User: The target is universal stress protein UspA from unclassified Desulfuromonadales.

Target sequence: MPWSVELNTELDLIESIYSGYVTICEVEAATLKAFDLASKERPSRFLTELREVELEHSVADLYFIPKEWQRMQAMRMSRLALLVFGCEAMMKDLQFFETTCHNQGWQVRIFTQRQDAIDWLQR

Starting minibinder: SLRAKLAGLQREKQAVLNKILALDAQEQAIRASGLDEEEKERIVQELERMIRAELVKANSLSRQIKAVAEALQ

Here is the predicted structure of the unmutated complex.
Amino acid sequence: MPWSVELNTELDLIESIYSGYVTICEVEAATLKAFDLASKERPSRFLTELREVELEHSVADLYFIPKEWQRMQAMRMSRLALLVFGCEAMMKDLQFFETTCHNQGWQVRIFTQRQDAIDWLQR
Amino acid sequence: SLRAKLAGLQREKQAVLNKILALDAQEQAIRASGLDEEEKERIVQELERMIRAELVKANSLSRQIKAVAEALQ
């Protein structure tokens, strides 16, 4: 599978890692796993690794994902850090996603360095 | 030129994205308002129709931008 989702017990966070070519359906499957772990383990912090992924998505996908999360209501008290490679085109689409998440009341932030993401998640 | 076309498409896409974000913020404000539920649903349906139209434009612009960028290498 081009993704994994595991509880990082040292950092008390759920870590989702994507690599290679990943479809939006695979993102949905990984998200369901992350929410399942959160319901059982109750961490409030999520780290998603995207620096080595080629993600197949549309702008519409980025708009609708936060709506689906809102319907589930599992993420309202959670922080999500996205760890990305900072190319301009990807950053603009991800900034659109970040703002749509903020409109839904989610705490989502974009980082290019893992330690910065962890520092923010632990505040 | 292809570079001028790319820059124009990128500006057009950003304008469409900004409109989607503004409409989405309006929808959230309506959902949080004190309006009755029937009136909320009517307004939200119209906003979502407008958002879907803009999403079609954004997706088309993304494809055009990718094609022009690839031609430039």

Nothing here is measured in a lab: every structure and every effect is a computed prediction.

Judge the binder variant Leu17→Phe/Ile20→Glu: does predicted binding drop?

Model: Yes, it drops sharply, and no reliable bound structure emerges. In the starting binder, Leu17 rests against the target's Val59 and Phe96, and Ile20 against its Tyr63 and Phe96. A bulky ring may crowd this hydrophobic patch, or a carboxylate may be costly to bury there. The starting design remains the incumbent.

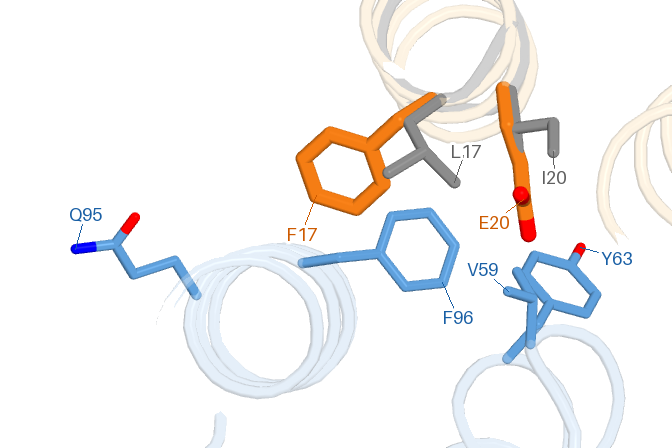
Leu17→Phe/Ile20→Glu laid onto the earlier pose near target Val59, Tyr63 and Phe96, with old side chains gray, new ones orange and target residues blue. The close-ups each come from a single predicted structure, whose polar contacts are dashed; the text follows the consensus of the predictions, so the two can differ.

User: True or false: Leu55→Met weakens predicted binding.

Model: True, it becomes weaker. Leu55, on the binder's second helix, touches the target's Val59, Ala60, Tyr63 and Phe64. Methionine misses Val59, and the binder's Asn59 also loses its hydrogen bond to that residue's backbone. Leucine's forked tip probably fills this site better than an unbranched chain, so leucine stays.

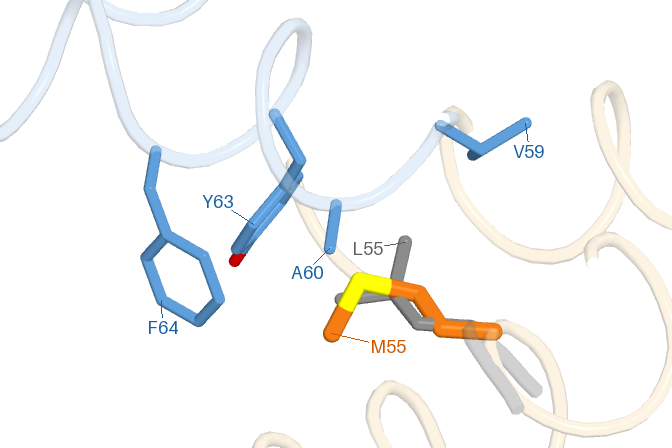
Leu55→Met beside target Val59, Ala60, Tyr63 and Phe64.

User: What consequence does Leu17→Val/Ala58→Arg have?

Model: Predicted binding becomes much weaker, with no dependable placement on the target. Both original residues touch the target's Val59. Valine has less reach than leucine, while arginine brings length and charge where a methyl group sat. Either could be responsible, and neither is kept.

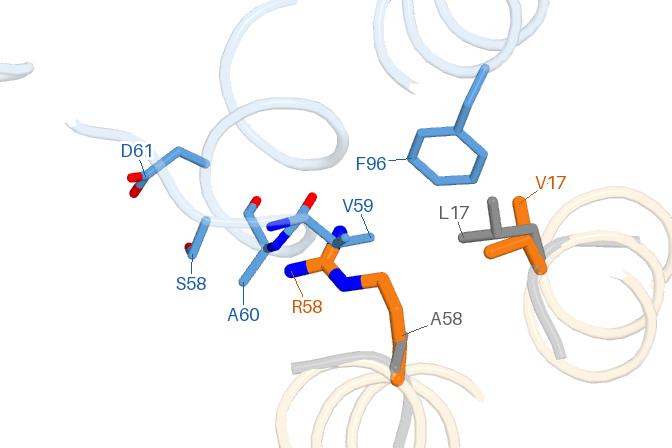
Leu17→Val/Ala58→Arg superimposed on the earlier pose, near target Val59, Ala60 and Phe96.

User: Should I expect Leu21→Glu/Leu55→Ala to leave binding intact, or change it?

Model: Expect a change for the worse. Glu21 keeps leucine's contacts with the target's Phe96 and Thr99, but Ala55 reaches only Ala60. Elsewhere, the binder's Ile20 leaves target Tyr63, its Glu27 gains a hydrogen bond to that tyrosine, and its Arg31 approaches the like-charged target Lys67. Lost packing at position 55 is a plausible cause, though not an isolated one. The incumbent stands.

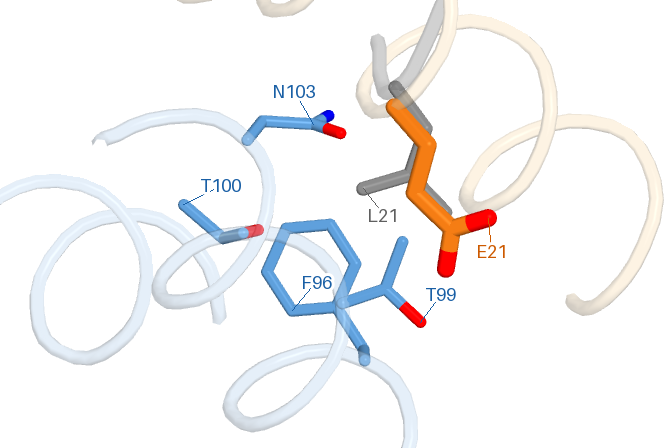
The Leu21→Glu substitution of this pair, beside target Phe96, Thr99 and Asn103.

User: Judge the Leu17→Met/Leu21→Glu variant: does binding drop?

Model: No, it climbs in the prediction, and this variant becomes the incumbent. Met17 retains the contacts with target Val59 and Phe96, perhaps fitting them more easily because it is flexible. Glu21 still lies against target Phe96 and Thr99, and its backbone now hydrogen-bonds to Asn103. The two substitutions arrive together, so neither can claim the gain alone.

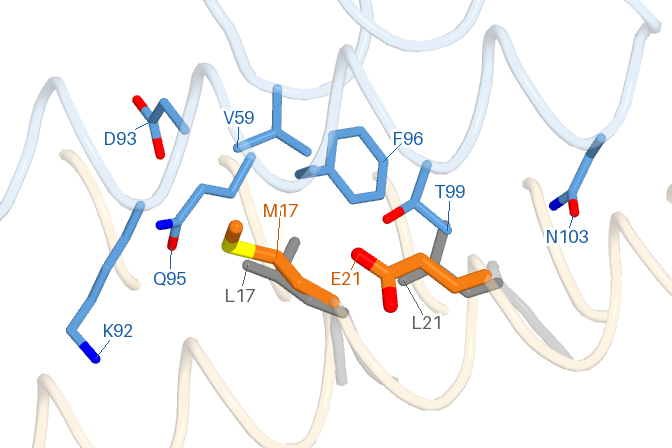
Leu17→Met/Leu21→Glu with target Val59, Phe96, Thr99 and Asn103.

User: True or false: Asp24→Tyr/Ile51→Met makes the new incumbent a weaker binder.

Model: True, far weaker by prediction, and the complex can't be modelled with confidence. The binder's Asp24 forms a salt bridge with target Lys67, hydrogen-bonds to Asn103 and Gln104, and lies against Tyr63, which the binder's Ile51 also touches. Tyrosine removes the charge and adds bulk, a likely problem, although Met51 may contribute. Both are discarded.

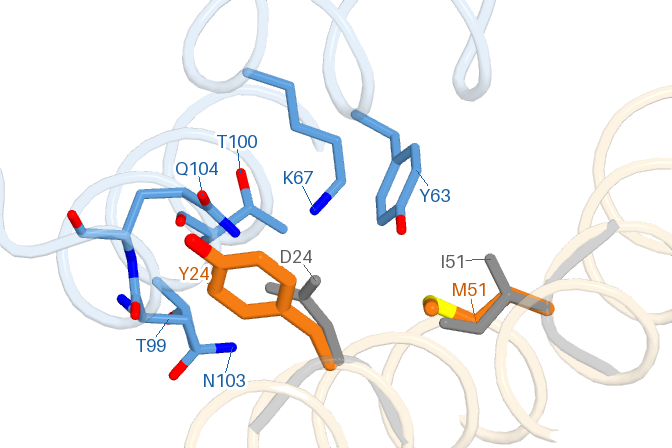
Asp24→Tyr/Ile51→Met laid onto the earlier pose, near target Tyr63, Lys67, Asn103 and Gln104.

User: What does Glu27→Arg do to binding?

Model: Predicted binding becomes much weaker, so glutamate stays. The binder's Glu27 only grazes target Tyr63, but arginine here puts a positive charge near target Lys67. The binder's Asp24 loses its salt bridge to that lysine, and its Glu21 loses the backbone bond to Asn103. Repulsion probably explains how such a peripheral position can matter.

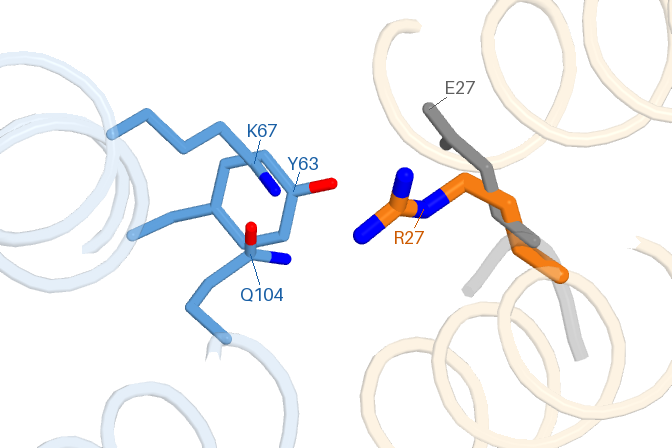
Glu27→Arg near target Tyr63, Lys67 and Gln104.

User: Should I expect Met17→Phe/Ala58→Leu to leave binding intact?

Model: No, expect a large change for the worse. Phe17 still touches target Val59 and Phe96, and Leu58 still touches Val59. However, the binder's Leu55 comes off Val59, and its Glu21 no longer bonds to Asn103. Two larger side chains around the same valine may prop the surfaces apart. The incumbent is unchanged.

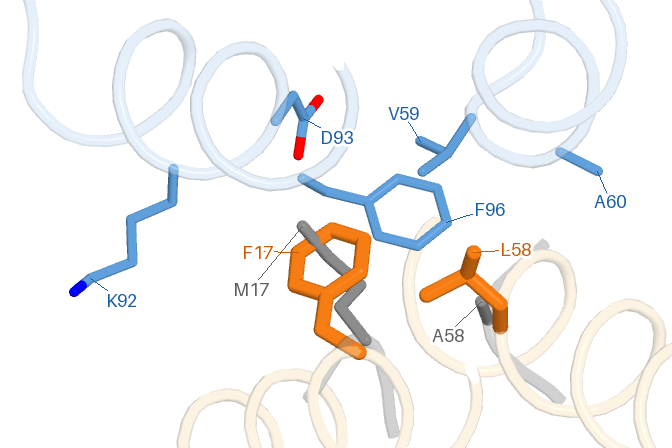
Met17→Phe/Ala58→Leu around target Val59, Ala60 and Phe96.

User: Judge Asp24→Ala: does binding drop?

Model: Yes, the predicted drop is steep, and the variant is rejected. Alanine can make neither the salt bridge to target Lys67 nor the side-chain hydrogen bonds to Asn103 and Gln104. The binder adopts a different pose, with Ala24 against target Ala60, Tyr63 and Phe64. This single substitution suggests that aspartate's polar network fixes how the binder sits.

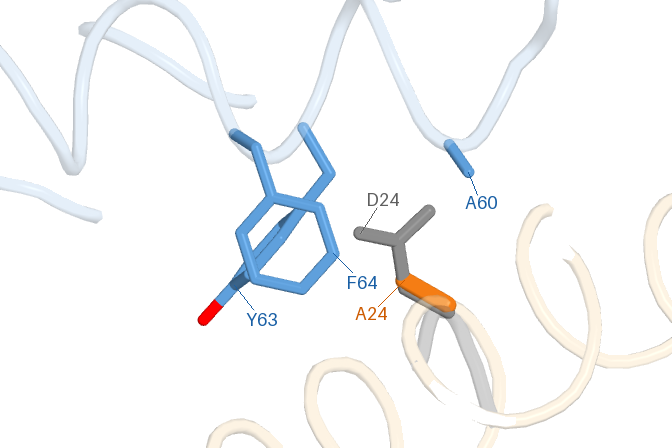
Asp24→Ala near target Ala60, Tyr63 and Phe64, with the old binder laid onto the new pose.

User: True or false: Ile20→Met/Leu55→Tyr weakens binding.

Model: True, it is predicted to be much weaker, with no trustworthy pose. The binder's Ile20 and Leu55 both press on target Tyr63, one from each helix. Tyrosine may be too large for leucine's site, and methionine may not reproduce isoleucine's compact shape. Neither is carried forward.

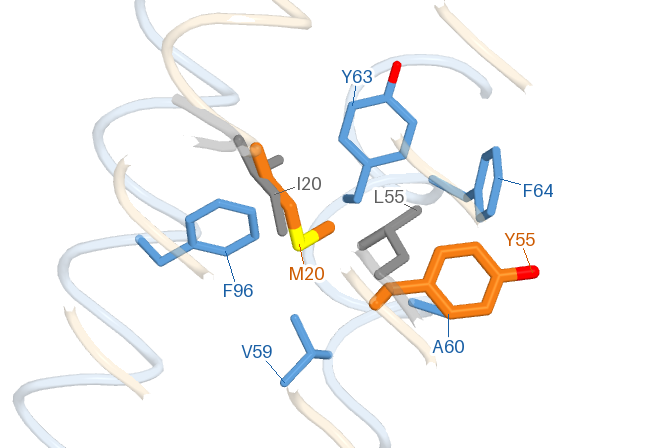
Ile20→Met/Leu55→Tyr with target Val59, Tyr63, Phe64 and Phe96.

User: What follows from Ile20→Val/Glu21→Arg?

Model: Modelled binding becomes far weaker, and the docking is uncertain. Valine takes a carbon from the side chain that spans target Tyr63 and Phe96, while arginine reverses the charge beside Phe96 and Thr99. With no credible new contacts to inspect, the cause is unresolved. The incumbent remains.

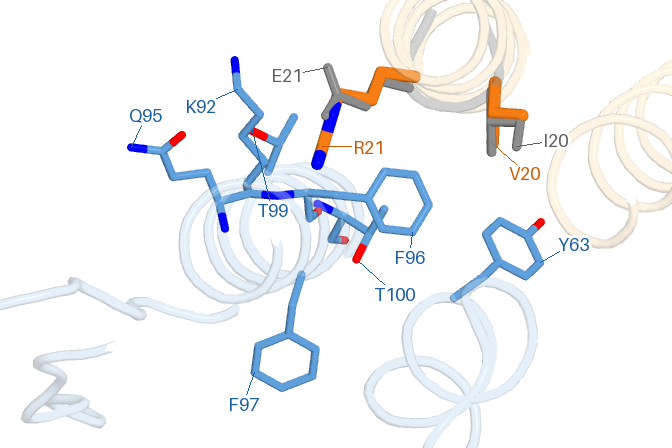
Ile20→Val/Glu21→Arg superimposed on the earlier pose, near target Tyr63, Phe96 and Thr99.

User: Should I expect Leu55→Ile to leave binding intact, or change it?

Model: Expect it to change greatly, for the worse. Isoleucine keeps target Ala60 and Tyr63 but loses Val59 and Phe64. It has the same atoms as leucine, yet branches closer to the backbone. Together with the methionine result, this suggests that the site reads shape as well as hydrophobicity. Leu55 stays.

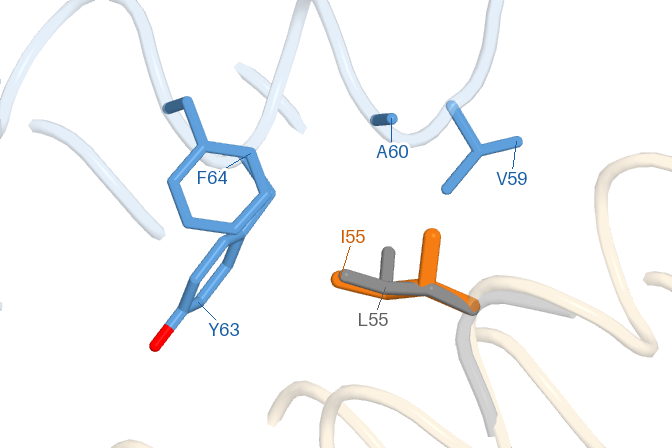
Leu55→Ile beside target Val59, Ala60, Tyr63 and Phe64.

User: Judge the Glu21→Phe variant: does binding drop?

Model: Yes, it drops in the prediction, so Glu21 is retained. The ring keeps target Phe96 and Thr99 and adds Thr100. But target Asn103 loses its hydrogen bonds to the binder's Asp24 and to the backbone at position 21, as well as its contact with the binder's Gln28. The extra packing seems a poor trade for that network.

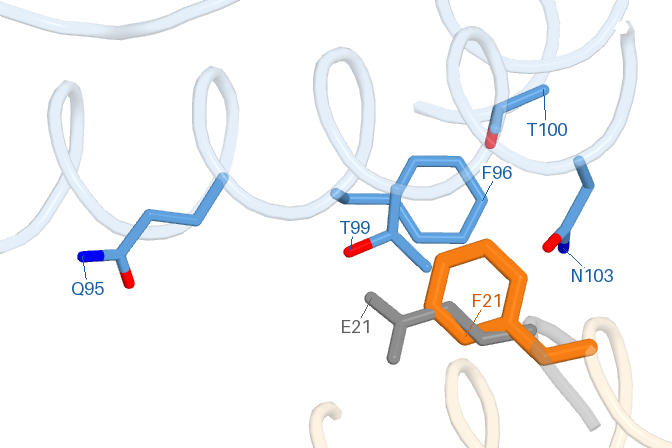
Glu21→Phe against target Phe96, Thr99, Thr100 and Asn103.

User: True or false: Asn59→Trp makes the binder weaker.

Model: True, predicted binding weakens. The binder's Asn59 hydrogen-bonds to the backbone of target Val59 and Ala60, whereas tryptophan finds no lasting contact. The salt bridge from binder Lys13 to target Asp93 also goes, as does the bond from binder Glu21 to Asn103. A small amide appears better suited to this exposed backbone, and it stays.

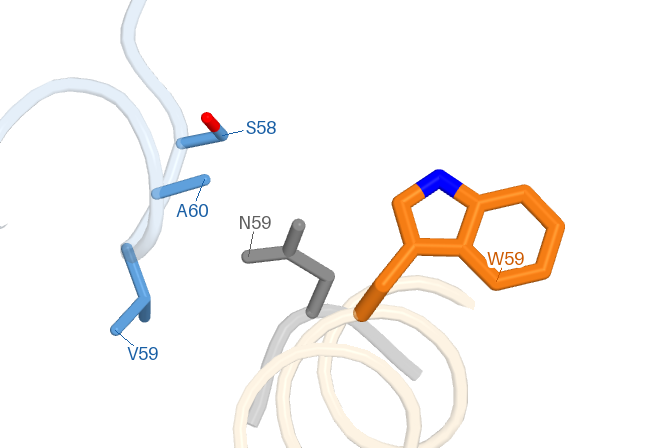
Asn59→Trp near target Ser58, Val59 and Ala60.

User: What consequence does Asn59→Arg/Ser62→Thr have?

Model: Computed binding becomes much weaker, and the pair is dropped. Arg59 fails to replace asparagine's bonds to the target backbone, and Thr62 loses even serine's glancing contact with target Val59. Arginine can donate hydrogen bonds but is probably too long to place them here. Threonine's share of the loss is unknown.

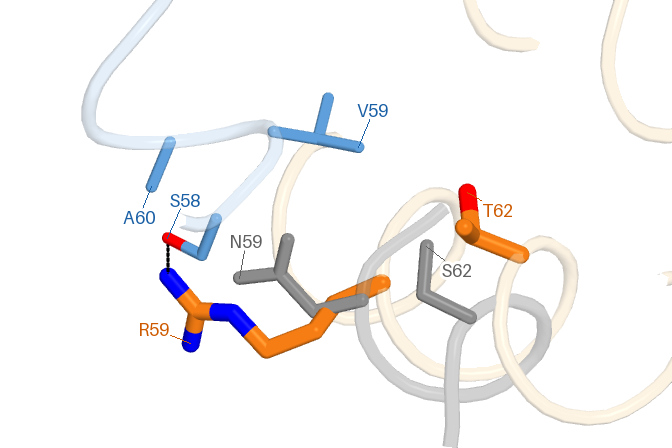
Asn59→Arg/Ser62→Thr near target Ser58, Val59 and Ala60.

User: Should I expect Asp24→His/Gln28→Arg to preserve binding or change it?

Model: Expect a marked change for the worse, with no convincing complex. Histidine lacks the negative charge that pairs with target Lys67, and arginine adds positive charge where the binder's Gln28 rests on target Asn103. That fits the other replacements of Asp24, though this pair doesn't separate the two effects. The incumbent stands.

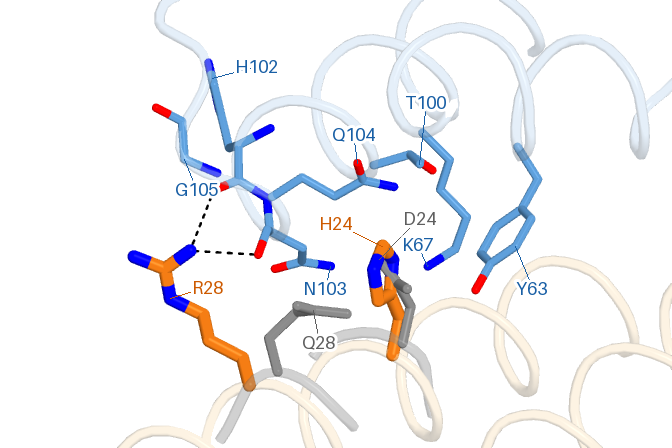
Asp24→His/Gln28→Arg laid onto the earlier pose, near target Tyr63, Lys67, Asn103 and Gln104.

User: Judge Glu21→Met: does binding drop?

Model: No, predicted binding holds about steady, and the incumbent keeps Glu21. Methionine touches the same target residues, Phe96 and Thr99, and preserves the backbone hydrogen bond to Asn103. Glutamate's charge therefore looks dispensable. What the two share is a flexible, slender stem, which phenylalanine lacks.

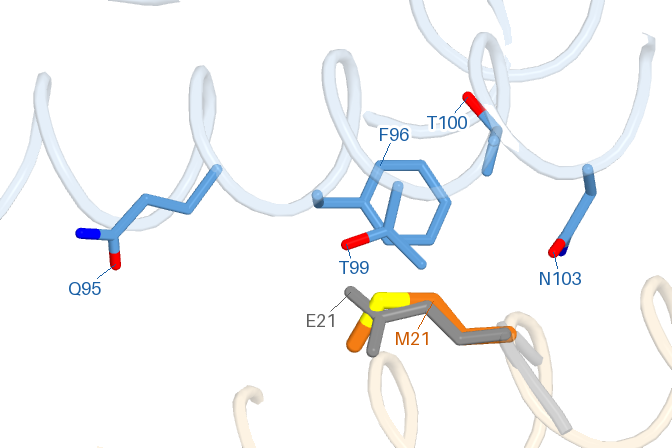
Glu21→Met beside target Phe96, Thr99 and Asn103.

User: True or false: Met17→Trp/Asn59→Phe weakens binding.

Model: True, the predicted loss is large, and no well-defined pose remains. Tryptophan may overfill methionine's space against target Val59 and Phe96. Phenylalanine's side chain can't hydrogen-bond to the backbone of target Val59 and Ala60. Either could account for the loss, and neither is kept.

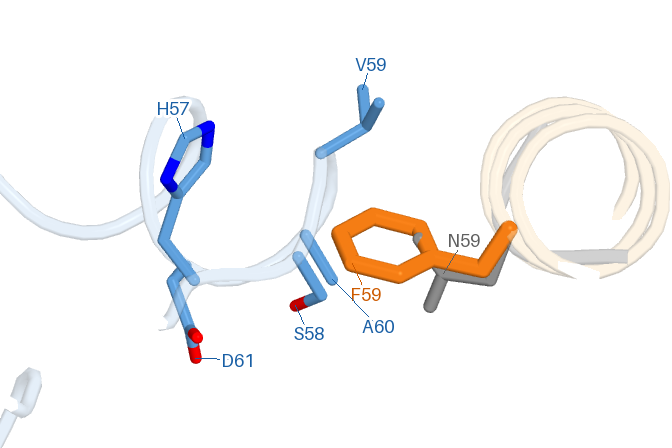
The Asn59→Phe substitution of this pair, laid onto the earlier pose near target Ser58, Val59 and Ala60.

User: What does Ser62→His do to binding?

Model: Predicted binding becomes stronger, and this variant takes over as the incumbent. The binder's Ser62 merely brushes target Val59. Histidine reaches farther, resting against Val59 and the loop residue His57 and hydrogen-bonding to the His57 backbone. A ring that both packs and bonds seems to extend the interface without disturbing its center.

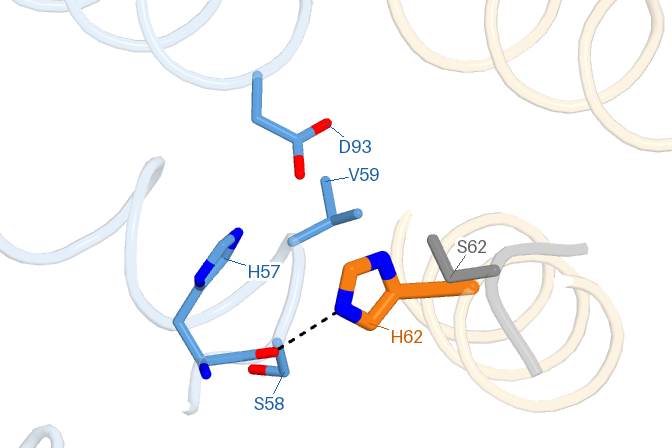
Ser62→His with target His57, Ser58 and Val59.

User: Which design is best overall?

Model: The one carrying Leu17→Met/Leu21→Glu/Ser62→His. It is predicted to bind far better than the starting design, with a confidently modelled interface.

Final sequence: SLRAKLAGLQREKQAVMNKIEALDAQEQAIRASGLDEEEKERIVQELERMIRAELVKANSLHRQIKAVAEALQ

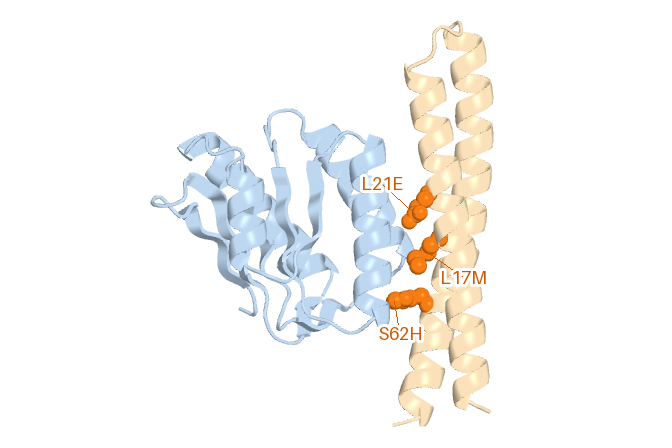
The whole final complex, with the target pale blue, the binder pale orange and the side chains that differ from the start as orange spheres.

User: What does this target want from a binder?

Model: The predictions favor medium-sized aliphatic side chains over the target's hydrophobic patch of Val59, Ala60, Tyr63, Phe64 and Phe96. The binder supplies Met17, Ile20, Ile51 and Leu55, with a small Ala58 alongside. Leucine is preferred at 55 even to close relatives, while the evidence for the other positions comes only from paired substitutions.

Around that patch, they favor precisely placed polar groups. Binder Asp24 ties together target Tyr63, Lys67 and Asn103, binder Asn59 and His62 bond to the target backbone, and binder Lys13 pairs with target Asp93. Position 21 suits a flexible chain, glutamate or methionine, that leaves the bonds to Asn103 intact.

They disfavor positive charge near target Lys67, removal of the binder's Asp24 or Asn59, and bulky aromatics in the middle of the interface. Added size pays off at the edge, where His62 meets the target's loop.